# Reading a nanobody's grip on an ArsR-type domain, one mutation at a time

The nanobody covers a patch of its target made of helical surface plus the loop at the start of the chain. Greasy side chains sit in the middle of this patch, with charged and polar ones around them. A binder here has to bury oil against oil while keeping polite company with lysines and glutamates.

The target is an HTH arsR-type domain-containing protein from Bacillota; many proteins of this family are DNA-binding repressors. The structures and the binding outcomes in this document all come from computation alone, not from measurement. Whether any of these designs really binds is unknown.

Target: MDNKPNKEQIIDIFRQCIPFFNVLADENRQNIIMLLAEEEEGLNVNKITEGISLSRPAISHHLKILKQAGFVGIKKVGTENFYFLTLKSPIEKIKLLMSFIEGTCHFR

Starting nanobody: EVQLVESGGGLVQAGGSLRLFCAASGFTLSDYHTAWLRQAPGKRREWVALILLSGSTIYADSVKDRFTISRDNAKNTVSLQMNSLKPEDTAIYFCARIDSGGKQLWGQGTQVTVSS

Numbering runs sequentially along each chain, not by an antibody scheme. All mutations are in the nanobody. At the start, its CDR2 does most of the work: Leu50 and Ile58 pack against the target's Ile13, Leu52 lies over the target's Glu92 and Lys93, and Ser54 and Ser56 offer hydrogen bonds. Framework Trp47 covers the target's Gln9, Ile13 and Phe100, while CDR3 reaches Asn3 and Phe100. Each variant below is compared with the parent, the best design so far.

1. What happens with I58P + S100D, one mutation in CDR2 and one in CDR3?
Result: The variant ranks far worse, and the parent stays. Ile58 packs against the target's Ile13, Gln16 and Lys93, whereas Ser100 only grazes Ser99. With the mutations, the model no longer settles on a trustworthy placement. Proline is smaller than isoleucine and probably fills this spot less well, though S100D may share the blame.

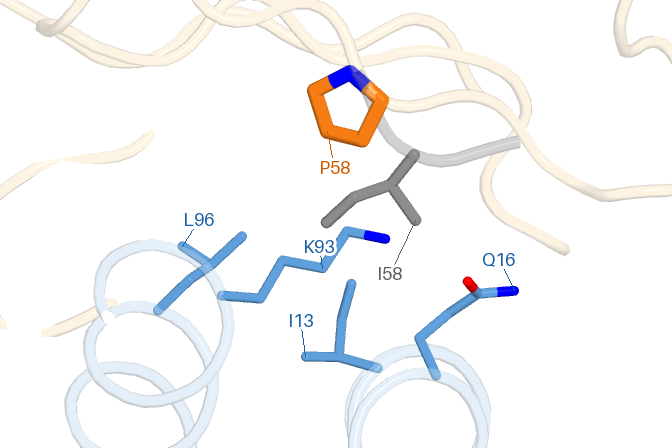
I58P in close-up, with the old side chain in gray, the new one in orange and the target's Ile13, Gln16, Lys93 and Leu96 in blue. The close-ups each come from a single predicted structure, whose polar contacts are dashed; the text counts only contacts that most of the models share.

2. What does S54Y + T57L do, with both mutations in CDR2?
Result: Predicted affinity increases, and this variant becomes the parent. Ser54 had a side-chain hydrogen bond to the target's Glu92. Tyr54 gives that up but lies against Lys88 and Glu92, and its backbone still bonds to Glu92. Leu57 loses the backbone bond to Lys93. Nearby, Leu52 now reaches Leu96 and Ser56 bonds to Glu92. The larger aromatic surface of tyrosine is a likely benefit, but the two mutations were not separated.

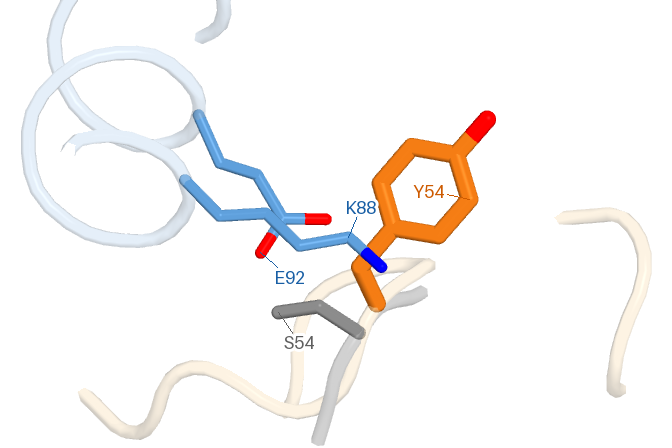
S54Y in close-up, beside the target's Lys88 and Glu92.

3. How does the parent respond to L50N + L105I, in CDR2 and CDR3?
Result: The variant comes out far behind in the prediction, so the parent is kept. Leu50 lightly touches the target's Ile13 and Leu96, and Leu105 has no lasting contact. The variant's placement is too uncertain to read. Asparagine is polar, which plausibly suits these greasy neighbours poorly; nothing in the contacts implicates L105I.

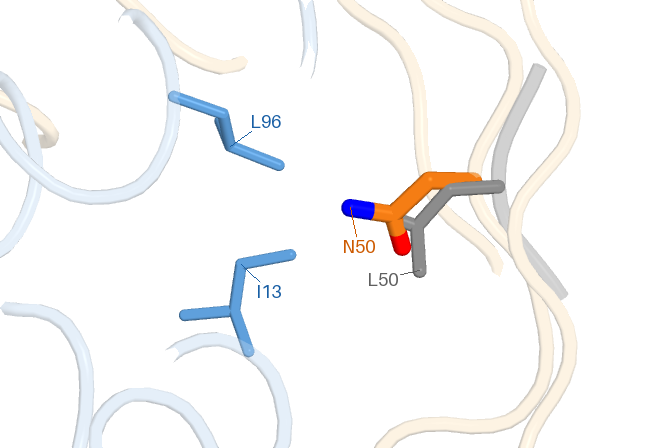
L50N in close-up, near the target's Ile13 and Leu96.

4. Does I58P fare differently when paired with G102A, in CDR3?
Result: It ranks far worse, and the parent is unchanged. Ile58 still packs against the target's Ile13, Gln16 and Lys93, while Gly102 merely brushes Ser99 and Phe100. Again the predicted placement is unreliable. I58P has now appeared with two different partners and the same outcome, which points towards the loss of isoleucine's bulk without proving it.

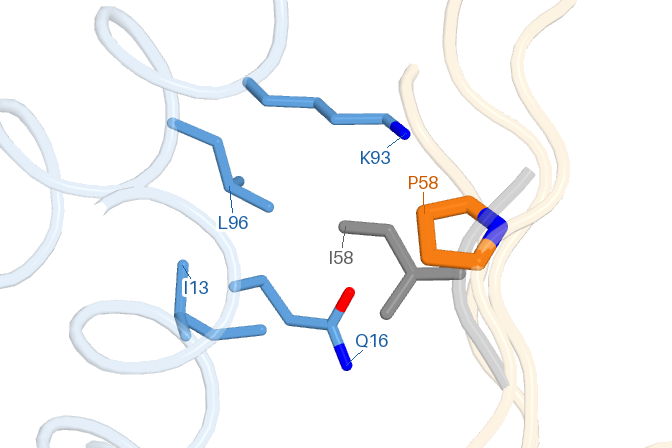
I58P laid onto the earlier design's pose, with the target's Ile13, Gln16, Lys93 and Leu96.

5. What follows from Y54N + G102M, in CDR2 and CDR3?
Result: The pair is predicted to weaken binding severely, and the parent stays. Tyr54 rests against the target's Lys88 and Glu92 and holds a backbone bond to Glu92. Asparagine is smaller and has no aromatic ring, so it likely covers less of that surface. Methionine at 102 is also much bulkier than glycine, and the two effects can't be told apart.

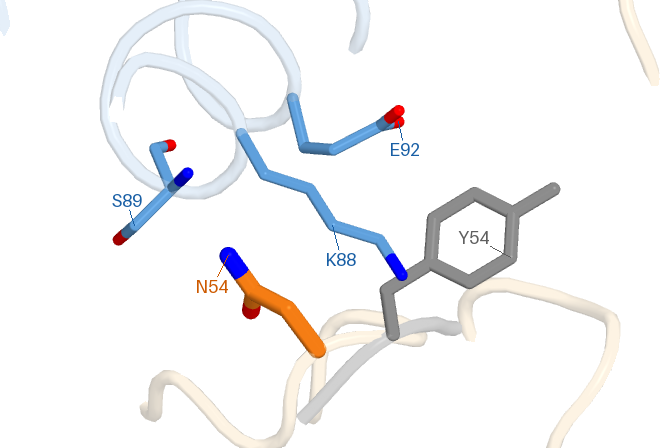
Y54N in close-up, with the target's Lys88, Ser89 and Glu92.

6. Can CDR2 take Y54I + S56R?
Result: Predicted binding is greatly reduced; the parent carries on. Tyr54 covers the target's Lys88 and Glu92, and Ser56 makes hydrogen bonds to Ser89 and Glu92. No dependable arrangement emerges for the variant. Isoleucine lacks tyrosine's ring, and arginine brings size and positive charge to a place with lysines nearby. Either could be the problem.

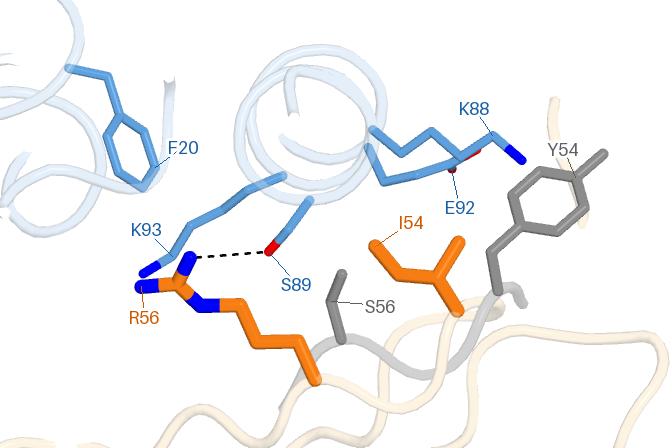
Y54I and S56R in close-up, with the target's Phe20, Lys88, Ser89, Glu92 and Lys93.

7. What is the effect of L53T + Y54D, side by side in CDR2?
Result: The variant ranks far worse, and the parent remains. In the parent, both residues bond to the target's Glu92 through their backbones, and Tyr54 also packs there. Aspartate would bring a negative charge close to the negative Glu92, a probable source of repulsion. The contacts don't show what Leu53's side chain contributes.

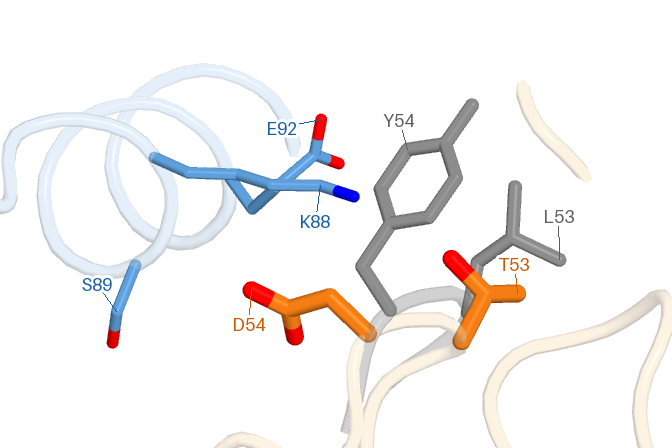
Y54D and L53T in close-up, around the target's Lys88, Ser89 and Glu92.

8. What does L52G + G101R + G102P do, across CDR2 and CDR3?
Result: Predicted affinity falls sharply, so the parent holds its place. Leu52 packs against the target's Glu92, Lys93 and Leu96; the two glycines make only light contact around Ser99, Phe100 and Gly103. Glycine has no side chain to replace leucine's greasy cover, which may explain part of the loss. The two CDR3 changes are also drastic, and the trial can't apportion the damage.

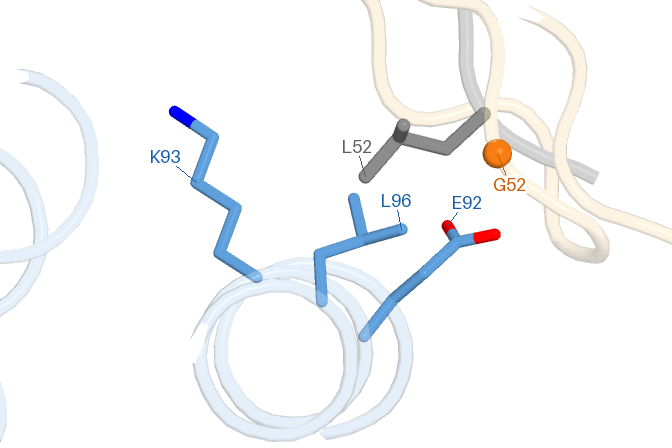
L52G in close-up, next to the target's Glu92, Lys93 and Leu96.

9. How do larger aromatics do in L52Y + I58W + G102S?
Result: This variant comes out far behind in the prediction, and the parent is retained. Leu52 and Ile58 both lie against the target's Lys93, with Leu52 also on Glu92 and Leu96, and Ile58 on Ile13 and Gln16. No believable placement comes back. Two enlarged side chains in the same greasy region may be too much to fit, though G102S was changed too.

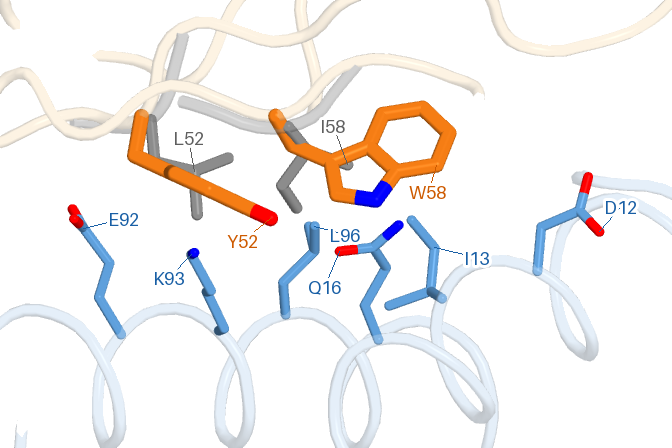
L52Y and I58W laid onto the earlier design's pose, with the target's Asp12, Ile13, Gln16, Glu92, Lys93 and Leu96.

10. What happens with L53S + S100G, in CDR2 and CDR3?
Result: The pair ranks far worse, leaving the parent in place. Leu53's recorded contact is a backbone bond to the target's Glu92, which serine could in principle also make, and Ser100 only skims Ser99. The contacts therefore don't explain so large a drop.

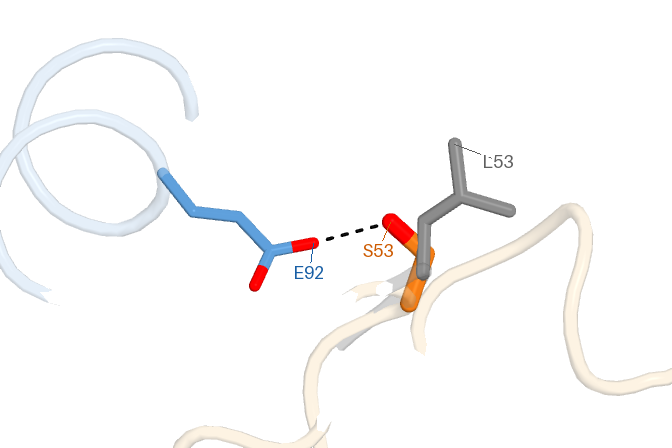
L53S in close-up, beside the target's Glu92.

11. What does I58F + L105H do, in CDR2 and CDR3?
Result: The variant is predicted to strengthen binding and becomes the new parent. Ile58 touched the target's Ile13, Gln16 and Lys93; Phe58 keeps all three and adds Cys17 and Leu96. Position 105 has no lasting contact before or after. Trp47 shifts from Gln9's backbone and Phe100 towards Asp12, and His33 gains Leu96. Phenylalanine's larger greasy surface is the likeliest reason, though L105H was not tested apart.

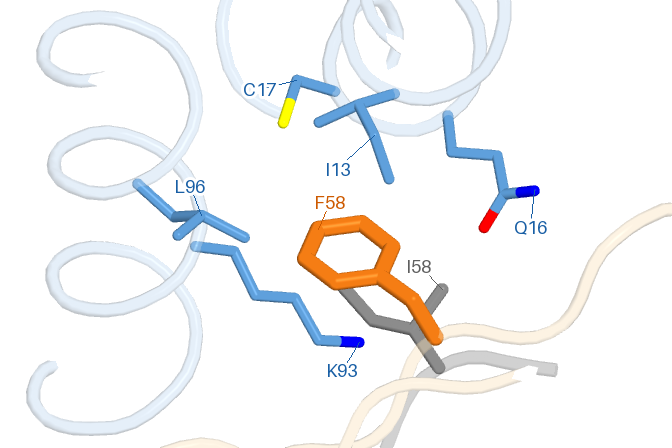
I58F in close-up, with the target's Ile13, Gln16, Cys17, Lys93 and Leu96.

12. How does H33R + G101N behave, in CDR1 and CDR3?
Result: Predicted binding is much weaker, and the parent stays. His33 packs against the target's Glu92 and Leu96; Arg33 keeps only Leu96. Asn101 makes light contact much as Gly101 did. Elsewhere, Leu52 loses Leu96 and Ser56 loses its bond to Ser89, while Leu50 gains Leu96. Arginine's positive charge evidently earns no lasting contact with Glu92, but these modest shifts don't fully account for the size of the drop.

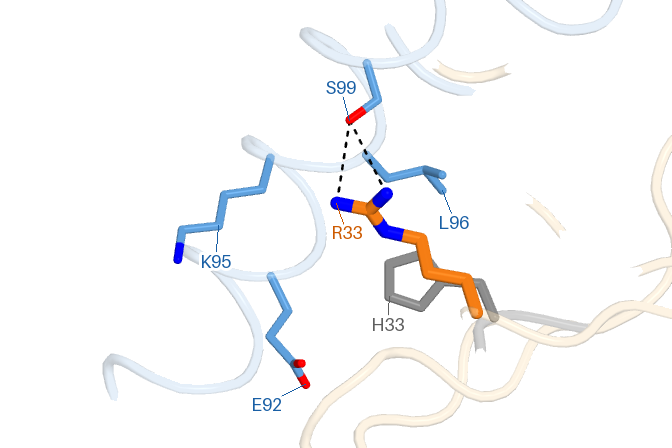
H33R in close-up, with the target's Glu92, Lys95, Leu96 and Ser99.

13. And H33R with S100M in CDR3 instead?
Result: It ranks far worse, so the parent is kept. His33 again starts out against the target's Glu92 and Leu96, and Ser100 has no lasting contact in this parent. This time the binder's position can't be trusted at all. The repeat makes H33R the natural suspect: arginine is longer than histidine and may fit poorly. Methionine's added bulk remains a possible partner in the loss.

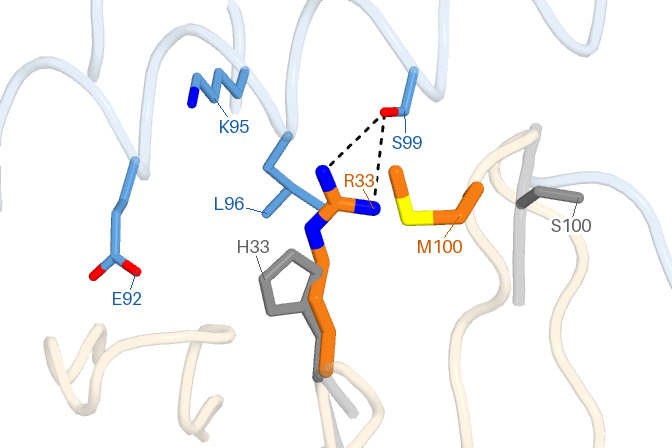
H33R and S100M in close-up, with the target's Glu92, Lys95, Leu96 and Ser99.

14. What does Y32S + L50I + G101N do, touching all three CDRs?
Result: Predicted affinity increases, and this variant becomes the parent. Leu50 had only glancing contact with the target's Gln9, Ile13 and Leu96; Ile50 packs firmly against Leu96 and Phe100. Position 32 has no lasting contact either way, and 101 still touches lightly. Ile98 gains Leu96 and Gln104 gains a backbone bond to Asn3, while His33 loses Leu96. Better greasy contact at 50 is a plausible cause, but the three mutations came together.

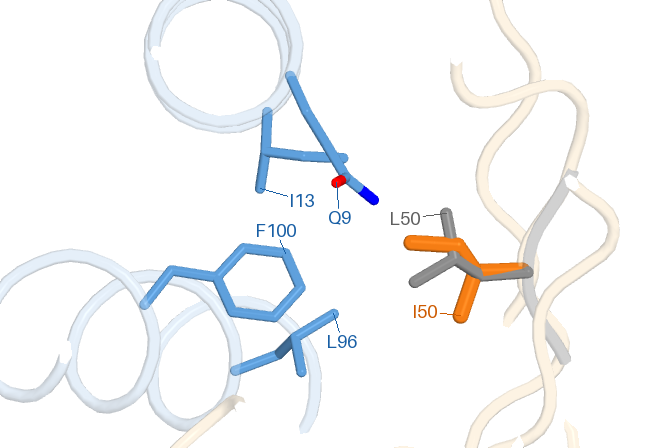
L50I in close-up, around the target's Gln9, Ile13, Leu96 and Phe100.

15. What is the outcome of I50D + S56N, both in CDR2?
Result: The variant comes out far behind in the prediction; the parent stands. Ile50 sits against the target's Leu96 and Phe100, and Ser56 bonds to Ser89 and Glu92 while touching Lys93. Putting a charged aspartate among greasy side chains is probably costly. Asparagine is also larger than serine, so S56N can't be cleared.

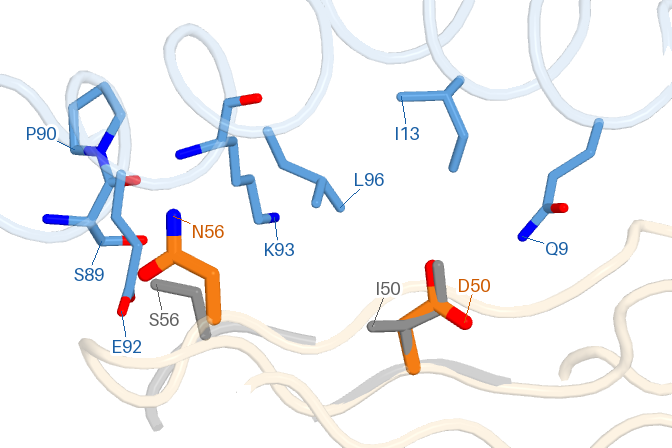
S56N and I50D laid onto the earlier design's pose, with the target's Gln9, Ile13, Ser89, Pro90, Glu92, Lys93 and Leu96.

16. How does Y54F + F58Q change CDR2?
Result: Predicted binding is sharply reduced, and the parent remains. Phe58 spans the target's Ile13, Gln16, Cys17, Lys93 and Leu96, and Tyr54 covers Lys88 and Glu92. Glutamine is polar and lacks the ring, so it likely gives up greasy contact with Ile13 and Leu96. Whether Tyr54's hydroxyl matters can't be learned from this pair.

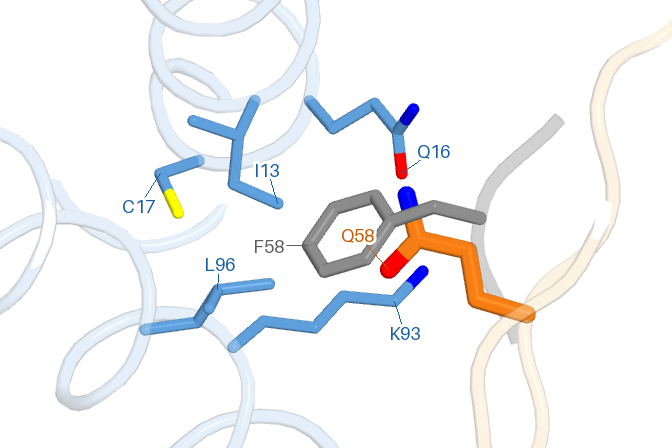
F58Q in close-up, with the target's Ile13, Gln16, Cys17, Lys93 and Leu96.

17. What does L53S + Y54D + Q104F do, in CDR2 and CDR3?
Result: It ranks far worse, and the parent is not replaced. Phe104 packs against the target's Asn3, Lys4, Pro5 and Phe100, but gives up Gln104's side-chain bond to Gln9. In CDR2, positions 53 and 54 both lose their backbone bonds to Glu92, and Asp54 barely reaches the surface. Repulsion between Asp54 and Glu92 would fit this loss; the new greasy contacts don't make up for it.

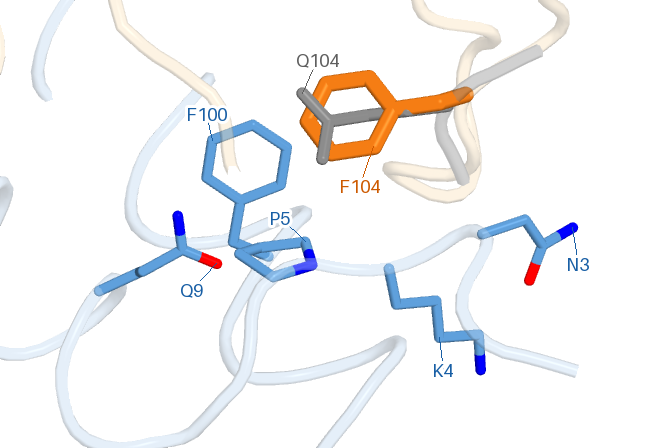
Q104F in close-up, with the target's Asn3, Lys4, Pro5, Gln9 and Phe100.

The overall best is the variant from trial 14, which carries Y32S + L50I + S54Y + T57L + I58F + G101N + L105H. It ranks far better than the starting design in the prediction, and its modelled interface is confident.

Final nanobody: EVQLVESGGGLVQAGGSLRLFCAASGFTLSDSHTAWLRQAPGKRREWVAIILLYGSLFYADSVKDRFTISRDNAKNTVSLQMNSLKPEDTAIYFCARIDSNGKQHWGQGTQVTVSS

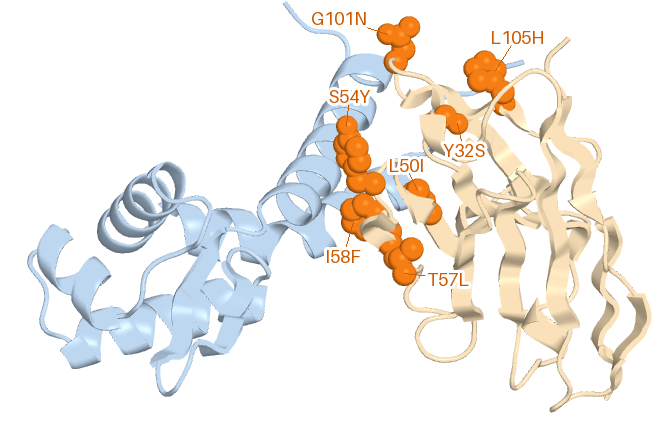
The whole final complex, with the target in pale blue, the nanobody in pale orange and the side chains that differ from the start as orange spheres.

What this target wants from a binder

The predictions favor a CDR2 that is greasy where it meets the target's Ile13, Leu96 and Phe100. Position 50 wants a greasy side chain such as isoleucine; asparagine and aspartate both appear in losing variants. Position 58 favors phenylalanine, and proline, tryptophan and glutamine all fare badly in combination. Leucine at 52 is the safer choice over glycine or tyrosine.

At the charged edge, position 54 favors tyrosine against the target's Lys88 and Glu92, and aspartate is best avoided. A small serine at 56 suits Ser89 and Glu92 better, it seems, than arginine or asparagine. Leucine at 53 looks worth keeping, though its contacts don't say why. In CDR1, His33 looks preferable to arginine.

In CDR3, Gln104 holds the target's Asn3 and Gln9, and Phe104 belongs to a losing trio. Gly102 was never changed in a winning variant, but its partners could be at fault. Trp47 and Trp106 contact the target in both the starting and final designs and were never tested. Most mutations here travelled in company, so these are leanings to check one at a time, not settled rules.